User: The target is a TraR/DksA family transcriptional regulator from Actinomycetota, or possibly one domain of it.

Target sequence: MARVLHDRTISQLRARLEEEQSRILGLIGVYGQAMEEARMAEGAGERSSDPASAEAGAAATDYETQMSLQRNASLLLEKVNDALSKMDRNTYGDCDMCGKPIPVARLRYLPYIDSCIECAARS

Starting nanobody sequence: QVQLVESGGGLVRTGGSLRLSCAASGSSYGLFSFKWYRQAPGLQREWIATIRSIDEISYASSVEGRFTGSRENEETVYLYLNNLEPEDTAVYYCEVRDVITAESYWGQGTQVTVSS

Predicted complex (target, then binder):
């Protein structure tokens, strides 16, 4: 069931989503670079058998931290992209799980949200 | 560009199970999000599951509890269809999205037919 959102509301939410998209893309790049640098430090594993073994362990821990950050950023980017795609298809604002309209207040709070309060509580 | 291969459909009896697969390649970062859809004759295409580039998976209410998504790796996902019923008969489609470019690609679909 398509809902009617004011054009100004859609434009405002789209602008916020596009701003978030740009920011998150930057973060993913930064985290990806940091992961590669940490992996290269760990991959110089010949140093892990000498006094630098703590350094190798720290590099592995840093890799896991950067990987977790990139995973969170990628998830957010996916949701932002989904929301923008729905705006392009004129289906934005409907709950993915049940198809009912998501309250405008919920969309204003978090524009990339894809489920109504009722369905979100069940998951 | 991104190349997409779907497989796993077929004919199965009511109560049976199938595993669908979707494999994508060609992204420079290898970050893909996958969505599963199905379309029965004469009906609109229905979203059924999303498998994110990380291990977050969501389902439409109509299939929750019976269908299970999983990710094998950055480029390959599965959809396990369990306790199949005749109303699950449809062409199942995979949409893959490159997370970085936001570009979407669609497979040709795989037929699932559930008989009594």
């Amino acid at each position: 069931m398509a809902r009617v959102l004011h054009d100004r509301t859609i434009s405002q939410l789209r602008a916020r989503l596009e701003e978030e998209q740009s920011r998150i893309l930057g973060l993913i790049g930064v985290y990806g670079q940091a992961m590669e640098e940490a992996r290269m430090a760990e991959g110089a594993g010949e140093r892990s058998s000498d006094p630098a073994s703590a350094e190798a362990g720290a590099a592995a821990t840093d890799y896991e931290t950067q990987m977790s950050l990139q995973r969170n950023a990628s998830l957010l980017l996916e949701k932002v992209n989904d929301a923008l795609s729905k705006m392009d298809r004129n289906t934005y604002g409907d709950c993915d799980m049940c198809g009912k309209p998501i309250p405008v207040a919920r969309l204003r709070y978090l524009p990339y949200i894809d489920s109504c309060i009722e369905c979100a509580a069940r998951s | 560009q991104v190349q997409l291969v779907e497989s796993g459909g077929g004919l199965v009896r009511t109560g049976g199970s199938l595993r669908l697969s979707c494999a994508a390649s060609g992204s420079s970062y290898g970050l893909f999000s996958f969505k599963w859809y199905r379309q029965a004759p004469g009906l609109q295409r229905e979203w059924i599951a999303t498998i994110r580039s990380i291990d977050e998976i969501s389902y439409a209410s109509s299939v929750e509890g019976r269908f299970t998504g999983s990710r094998e790796n950055e480029e390959t996902v599965y959809l396990y269809l369990n306790n199949l019923e005749p109303e699950d008969t449809a062409v199942y489609y995979c949409e893959v999205r490159d997370v970085i470019t936001a570009e979407s690609y669609w497979g040709q679909g795989t037929q699932v037919t559930v008989s009594s």

Where does the nanobody sit?

Advisor: It covers a helical surface that includes the target's L25, L75, E78, K79, N81, D82 and R89, and reaches loop residues D96, M97 and D114. Numbering is sequential along each chain, not an antibody scheme. All structures and binding effects here are computed predictions, not measurements. Each variant is built on the incumbent, the best design so far.

User: What does S33V + R52P + I54V + V99A do to the nanobody?

Advisor: It ranks far worse, with no reliable pose. Originally, S33 in CDR1 hydrogen-bonds to the target's E78, R52 in CDR2 forms salt bridges with target E78, D82 and D114, and I54 and V99 lie against the helix. Losing the hydroxyl and positive charge could hurt, but the mutations cannot be judged separately.

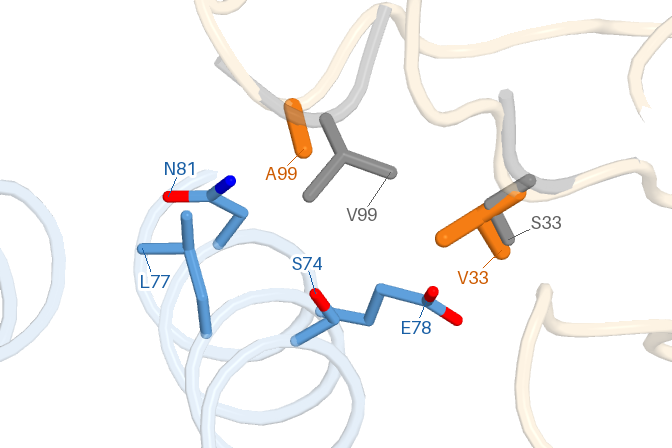
V99A and S33V overlaid on the earlier pose near target S74, L77, E78 and N81, with old side chains gray, new ones orange and target residues blue. The close-ups each come from a single predicted structure, whose polar contacts are dashed; the text follows the consensus of the predictions, so the two can differ.

User: And R52N + S53P + R97K + A102G?

Advisor: This underperforms badly in silico, and its placement is uncertain. Asparagine lacks R52's charge, while proline lacks the hydroxyl and backbone NH that S53 can offer the target's E78. In CDR3, R97's bonds to target D82 and S85 and A102's contact with target N81 are also at stake.

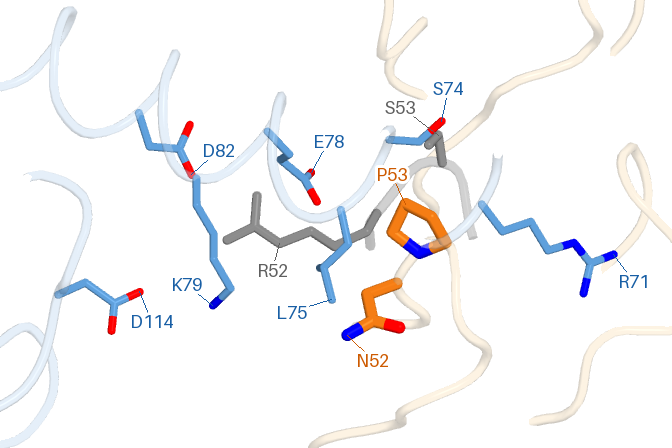
R52N and S53P with target residues including E78, D82 and D114.

User: How about L31K + S33N + R97I + I100L?

Advisor: It ranks far lower, without a dependable pose. L31 only grazes the target's S74, and I100 rests on target L25. Isoleucine cannot replace R97's salt bridge to target D82, which is one possible cause among several.

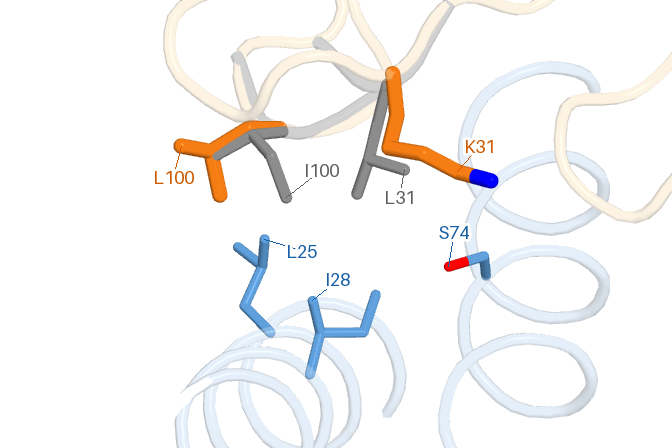
I100L and L31K overlaid on the earlier pose beside target L25, I28 and S74.

User: What about E95N + R97Y + I100R + A102V?

Advisor: It is expected to reduce affinity sharply, and no clear binding mode emerges. These CDR3 mutations remove the charges pairing E95 with the target's R89 and R97 with target D82, and put a charge where I100 meets a leucine. Any of that might contribute.

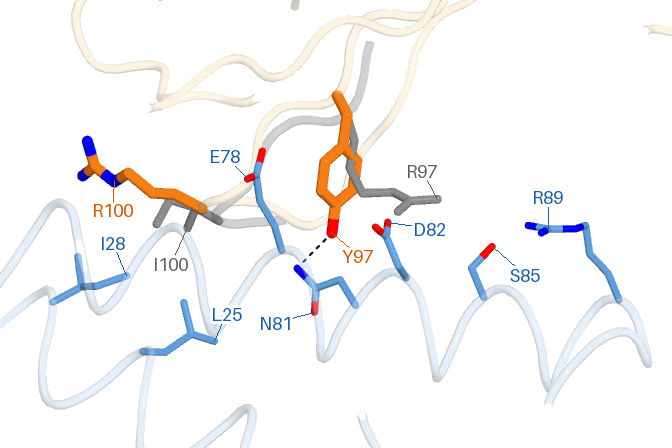
R97Y and I100R with target residues including L25, D82 and R89.

User: What happens with E56V?

Advisor: The ranking is essentially unchanged. E56 in CDR2 forms a salt bridge with the target's K79, whereas valine makes no lasting contact. That pair therefore seems dispensable. The starting design remains the incumbent.

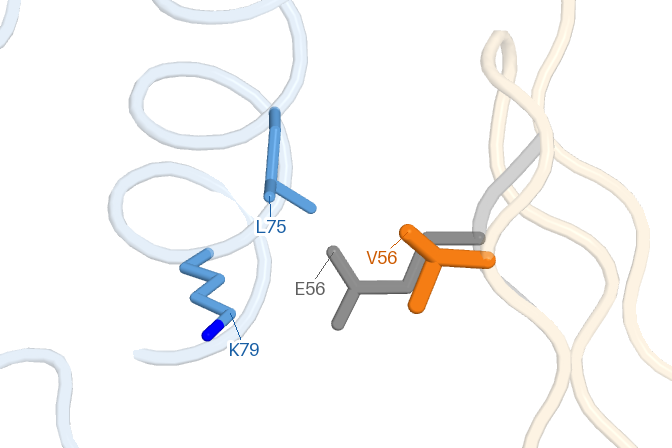
E56V beside target L75 and K79.

User: And I54N?

Advisor: It ranks better and becomes the incumbent. Isoleucine in this CDR2 position lies against the target's R71 and L75, while asparagine keeps only L75. S33's packing against target E78 and E56's salt bridge also disappear. A polar side chain may suit a partly exposed spot, but the contacts do not explain the gain.

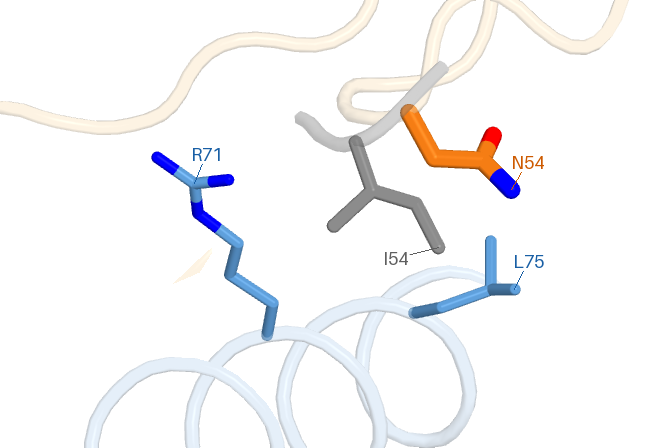
I54N beside target R71 and L75.

User: How does L31D + N54L + R97K + A102F fare?

Advisor: It ranks far below the incumbent and has no trustworthy pose. Lysine keeps R97's charge but not the branched group that reaches the target's D82 and S85. Phenylalanine may also crowd target N81, where A102 sits. Neither effect is separated from the other mutations.

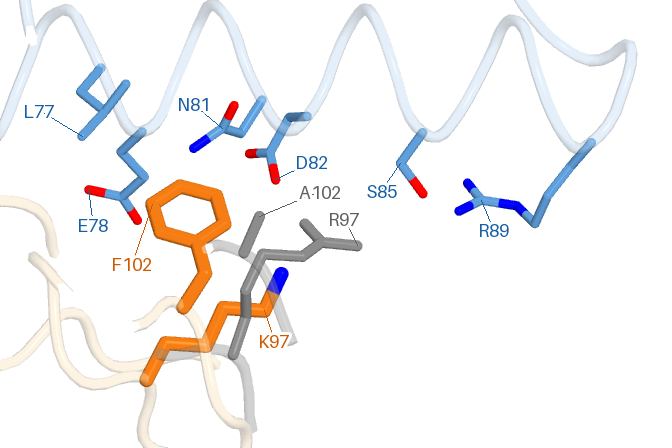
R97K and A102F with target residues including N81, D82 and S85.

User: What of N54I + E95Y + R97K + V99L?

Advisor: The variant underperforms heavily in silico, with its position unresolved. It reverses the earlier gain at 54, alters R97 and removes E95's charge opposite the target's R89. It also enlarges V99, which nestles against target S74, L77 and E78, so both fit and charge could matter.

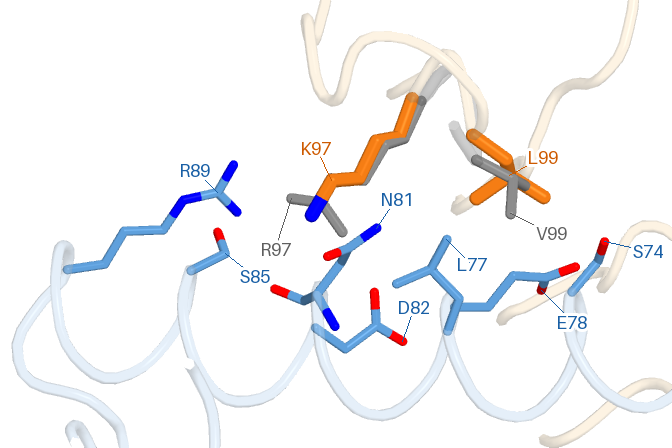
V99L and R97K overlaid on the earlier pose near target residues including L77, E78 and D82.

User: What does D98E do?

Advisor: It ranks about level, so the incumbent stays. Neither acid at this CDR3 position touches the target consistently, which probably explains why the extra length matters little.

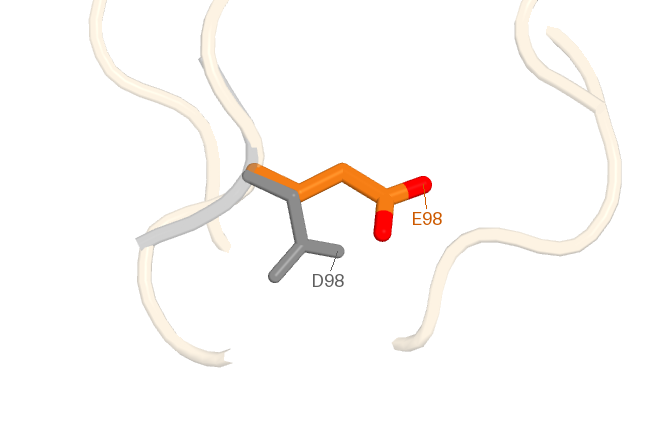
D98E, with no target residue close enough to draw.

User: And R52M + R97K + V99Y + I100Y?

Advisor: A large drop in affinity is predicted, and the docking is unreliable. Methionine cannot reproduce R52's salt bridges, and R97 is again replaced. The tyrosines add bulk where V99 meets the helix and where I100 now contacts the target's I28. No single cause can be assigned.

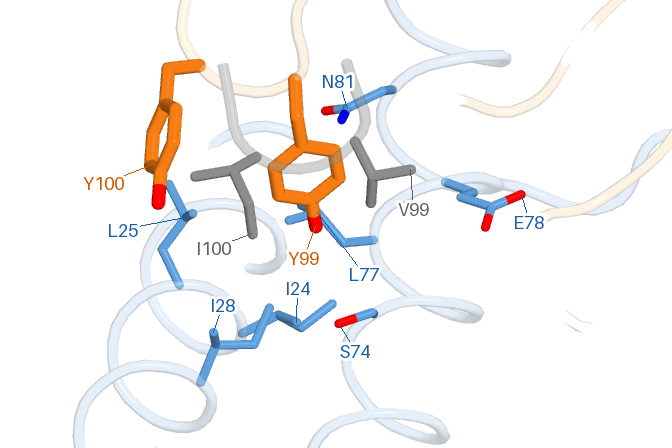
V99Y and I100Y overlaid on the earlier pose near target residues including I28, L77 and N81.

User: What about A102G by itself?

Advisor: It ranks lower. Alanine sits against the target's N81, but glycine hardly reaches it. The methyl group seems to supply useful packing, and glycine may also loosen CDR3.

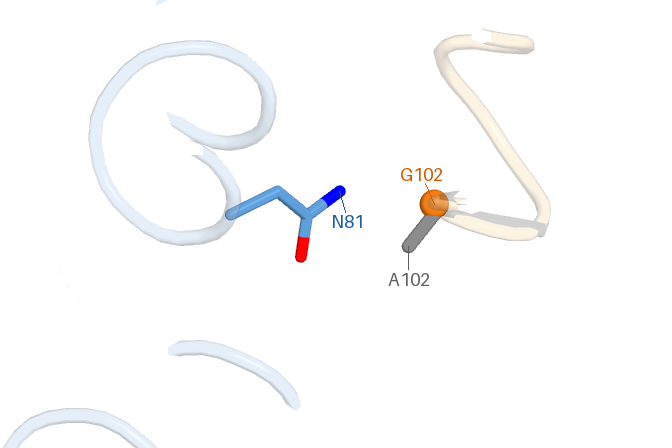
A102G beside target N81.

User: How does L31K + D55G + D98E + S104T compare?

Advisor: It outperforms the incumbent in silico and takes its place. K31 gives up leucine's slight touch on the target's S74, positions 55 and 98 still make no steady contact, and T104 brushes target R89 as serine does. Elsewhere, S33 regains its packing against target E78. The benefit may be indirect, perhaps through loop shape. D98E alone makes little difference, and no individual mutation can be credited.

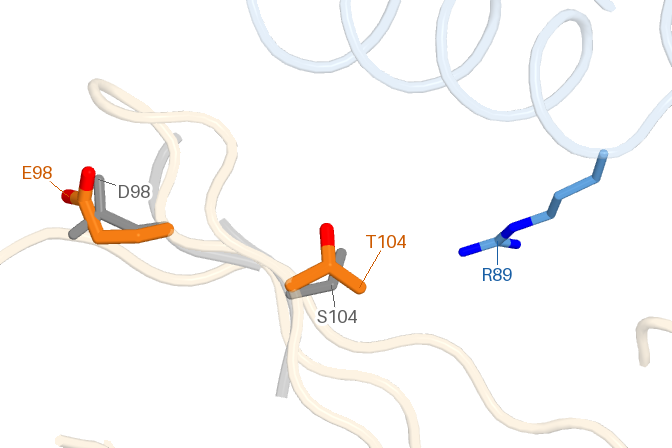
S104T and D98E, with target R89.

User: What happens with S53Y?

Advisor: It ranks much worse. Serine hydrogen-bonds to the target's E78 through both backbone and side chain, while tyrosine keeps only the backbone bond. K31 gains a hydrogen bond to target Q70, but framework Y37 loses one to target R89. Tyrosine's hydroxyl is presumably too far out to replace serine's, and the ring may shift the fit.

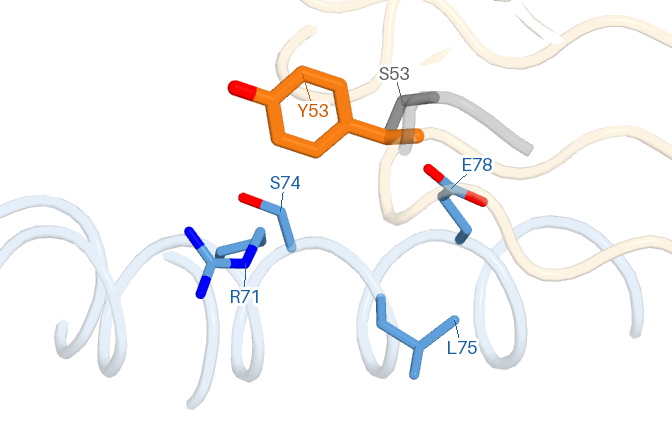
S53Y beside target R71, S74, L75 and E78.

User: And S53T + Y59F + E95D + A102I?

Advisor: This falls far lower in the ranking, with no convincing pose. Threonine adds a methyl beside the target's E78, and Y59, which skims target M97, loses its hydroxyl. Aspartate shortens E95's reach toward target R89, and isoleucine adds bulk by target N81. Together they may disturb a close fit.

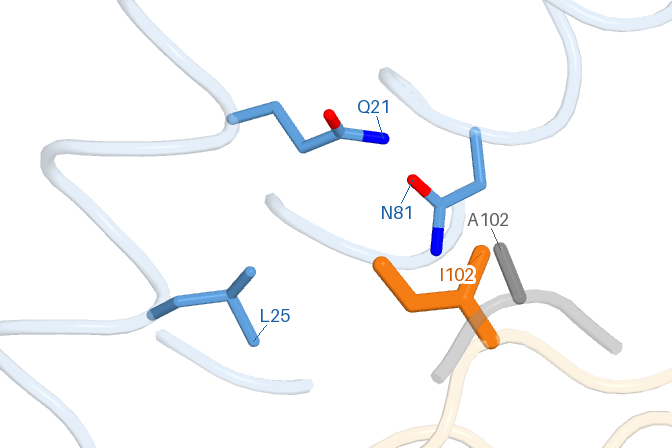
A102I beside target Q21, L25 and N81.

User: What does R52H do?

Advisor: It is expected to reduce affinity greatly. Histidine still lies against the target's L75 and E78 and hydrogen-bonds to E78, but the salt bridges to target E78, D82 and D114 vanish. Y37's bond to target R89 and V99's packing against target E78 go too. This acidic cluster apparently needs a long, positive side chain, whereas histidine is shorter and mostly neutral.

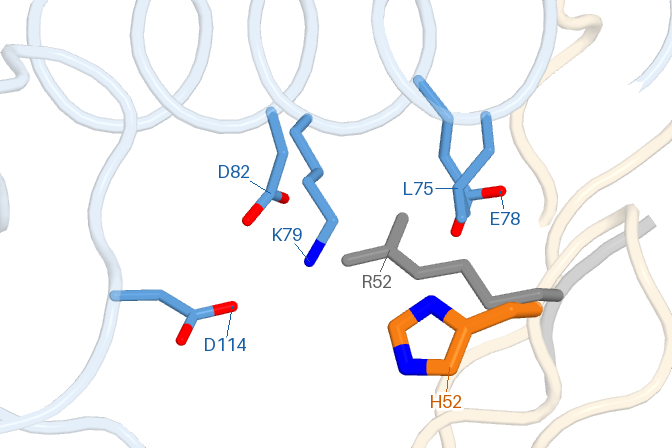
R52H with target L75, E78, K79, D82 and D114.

User: And I100E?

Advisor: It underperforms by a wide margin in silico and yields no credible pose. Isoleucine rests against the target's I28. Glutamate would bring a charge to that hydrophobic patch, probably paying to shed water without gaining a partner.

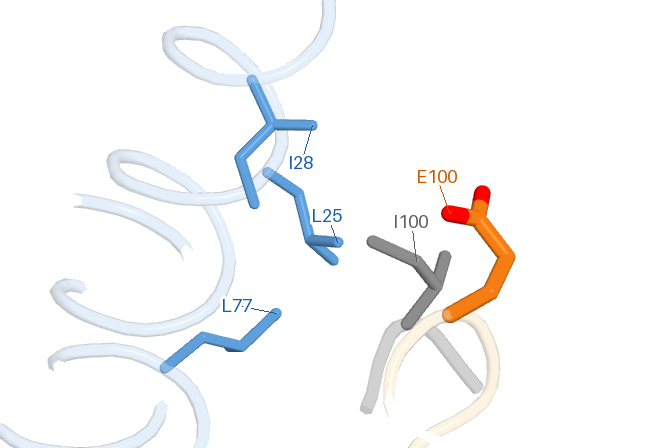
I100E overlaid on the earlier pose near target L25, I28 and L77.

User: Which design is best overall, and what does this target want?

Advisor: The best carries L31K + I54N + D55G + D98E + S104T. It ranks far better than the start, with a moderately confident predicted interface.

Final sequence: QVQLVESGGGLVRTGGSLRLSCAASGSSYGKFSFKWYRQAPGLQREWIATIRSNGEISYASSVEGRFTGSRENEETVYLYLNNLEPEDTAVYYCEVREVITAETYWGQGTQVTVSS

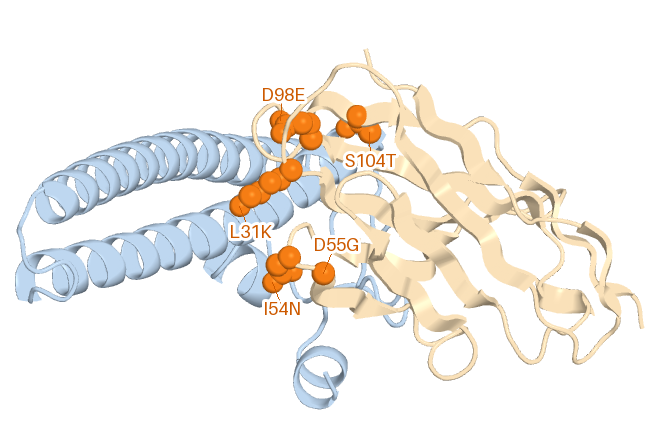
The final complex, with the target pale blue, the nanobody pale orange and side chains that differ from the start as orange spheres.

The predictions favor keeping the core contacts and varying the edges, where N54 helps and positions 56 and 98 tolerate the substitutions tried. Single mutations support arginine at nanobody position 52 for the target's acidic cluster, a small hydrogen-bonding serine at 53 for target E78, a hydrophobic side chain at 100 for target I28, and alanine over glycine at 102 for target N81.

The modelled interface also pairs K35 and R97 with target D82, pairs E95 with target R89, and sets V99 against the helix, though none of these is tested alone. Every variant replacing R97 ranks far worse, always alongside other mutations. The predictions argue against losing the charge at 52, placing a bulky ring at 53, putting an acid at 100, or changing several core contacts at once.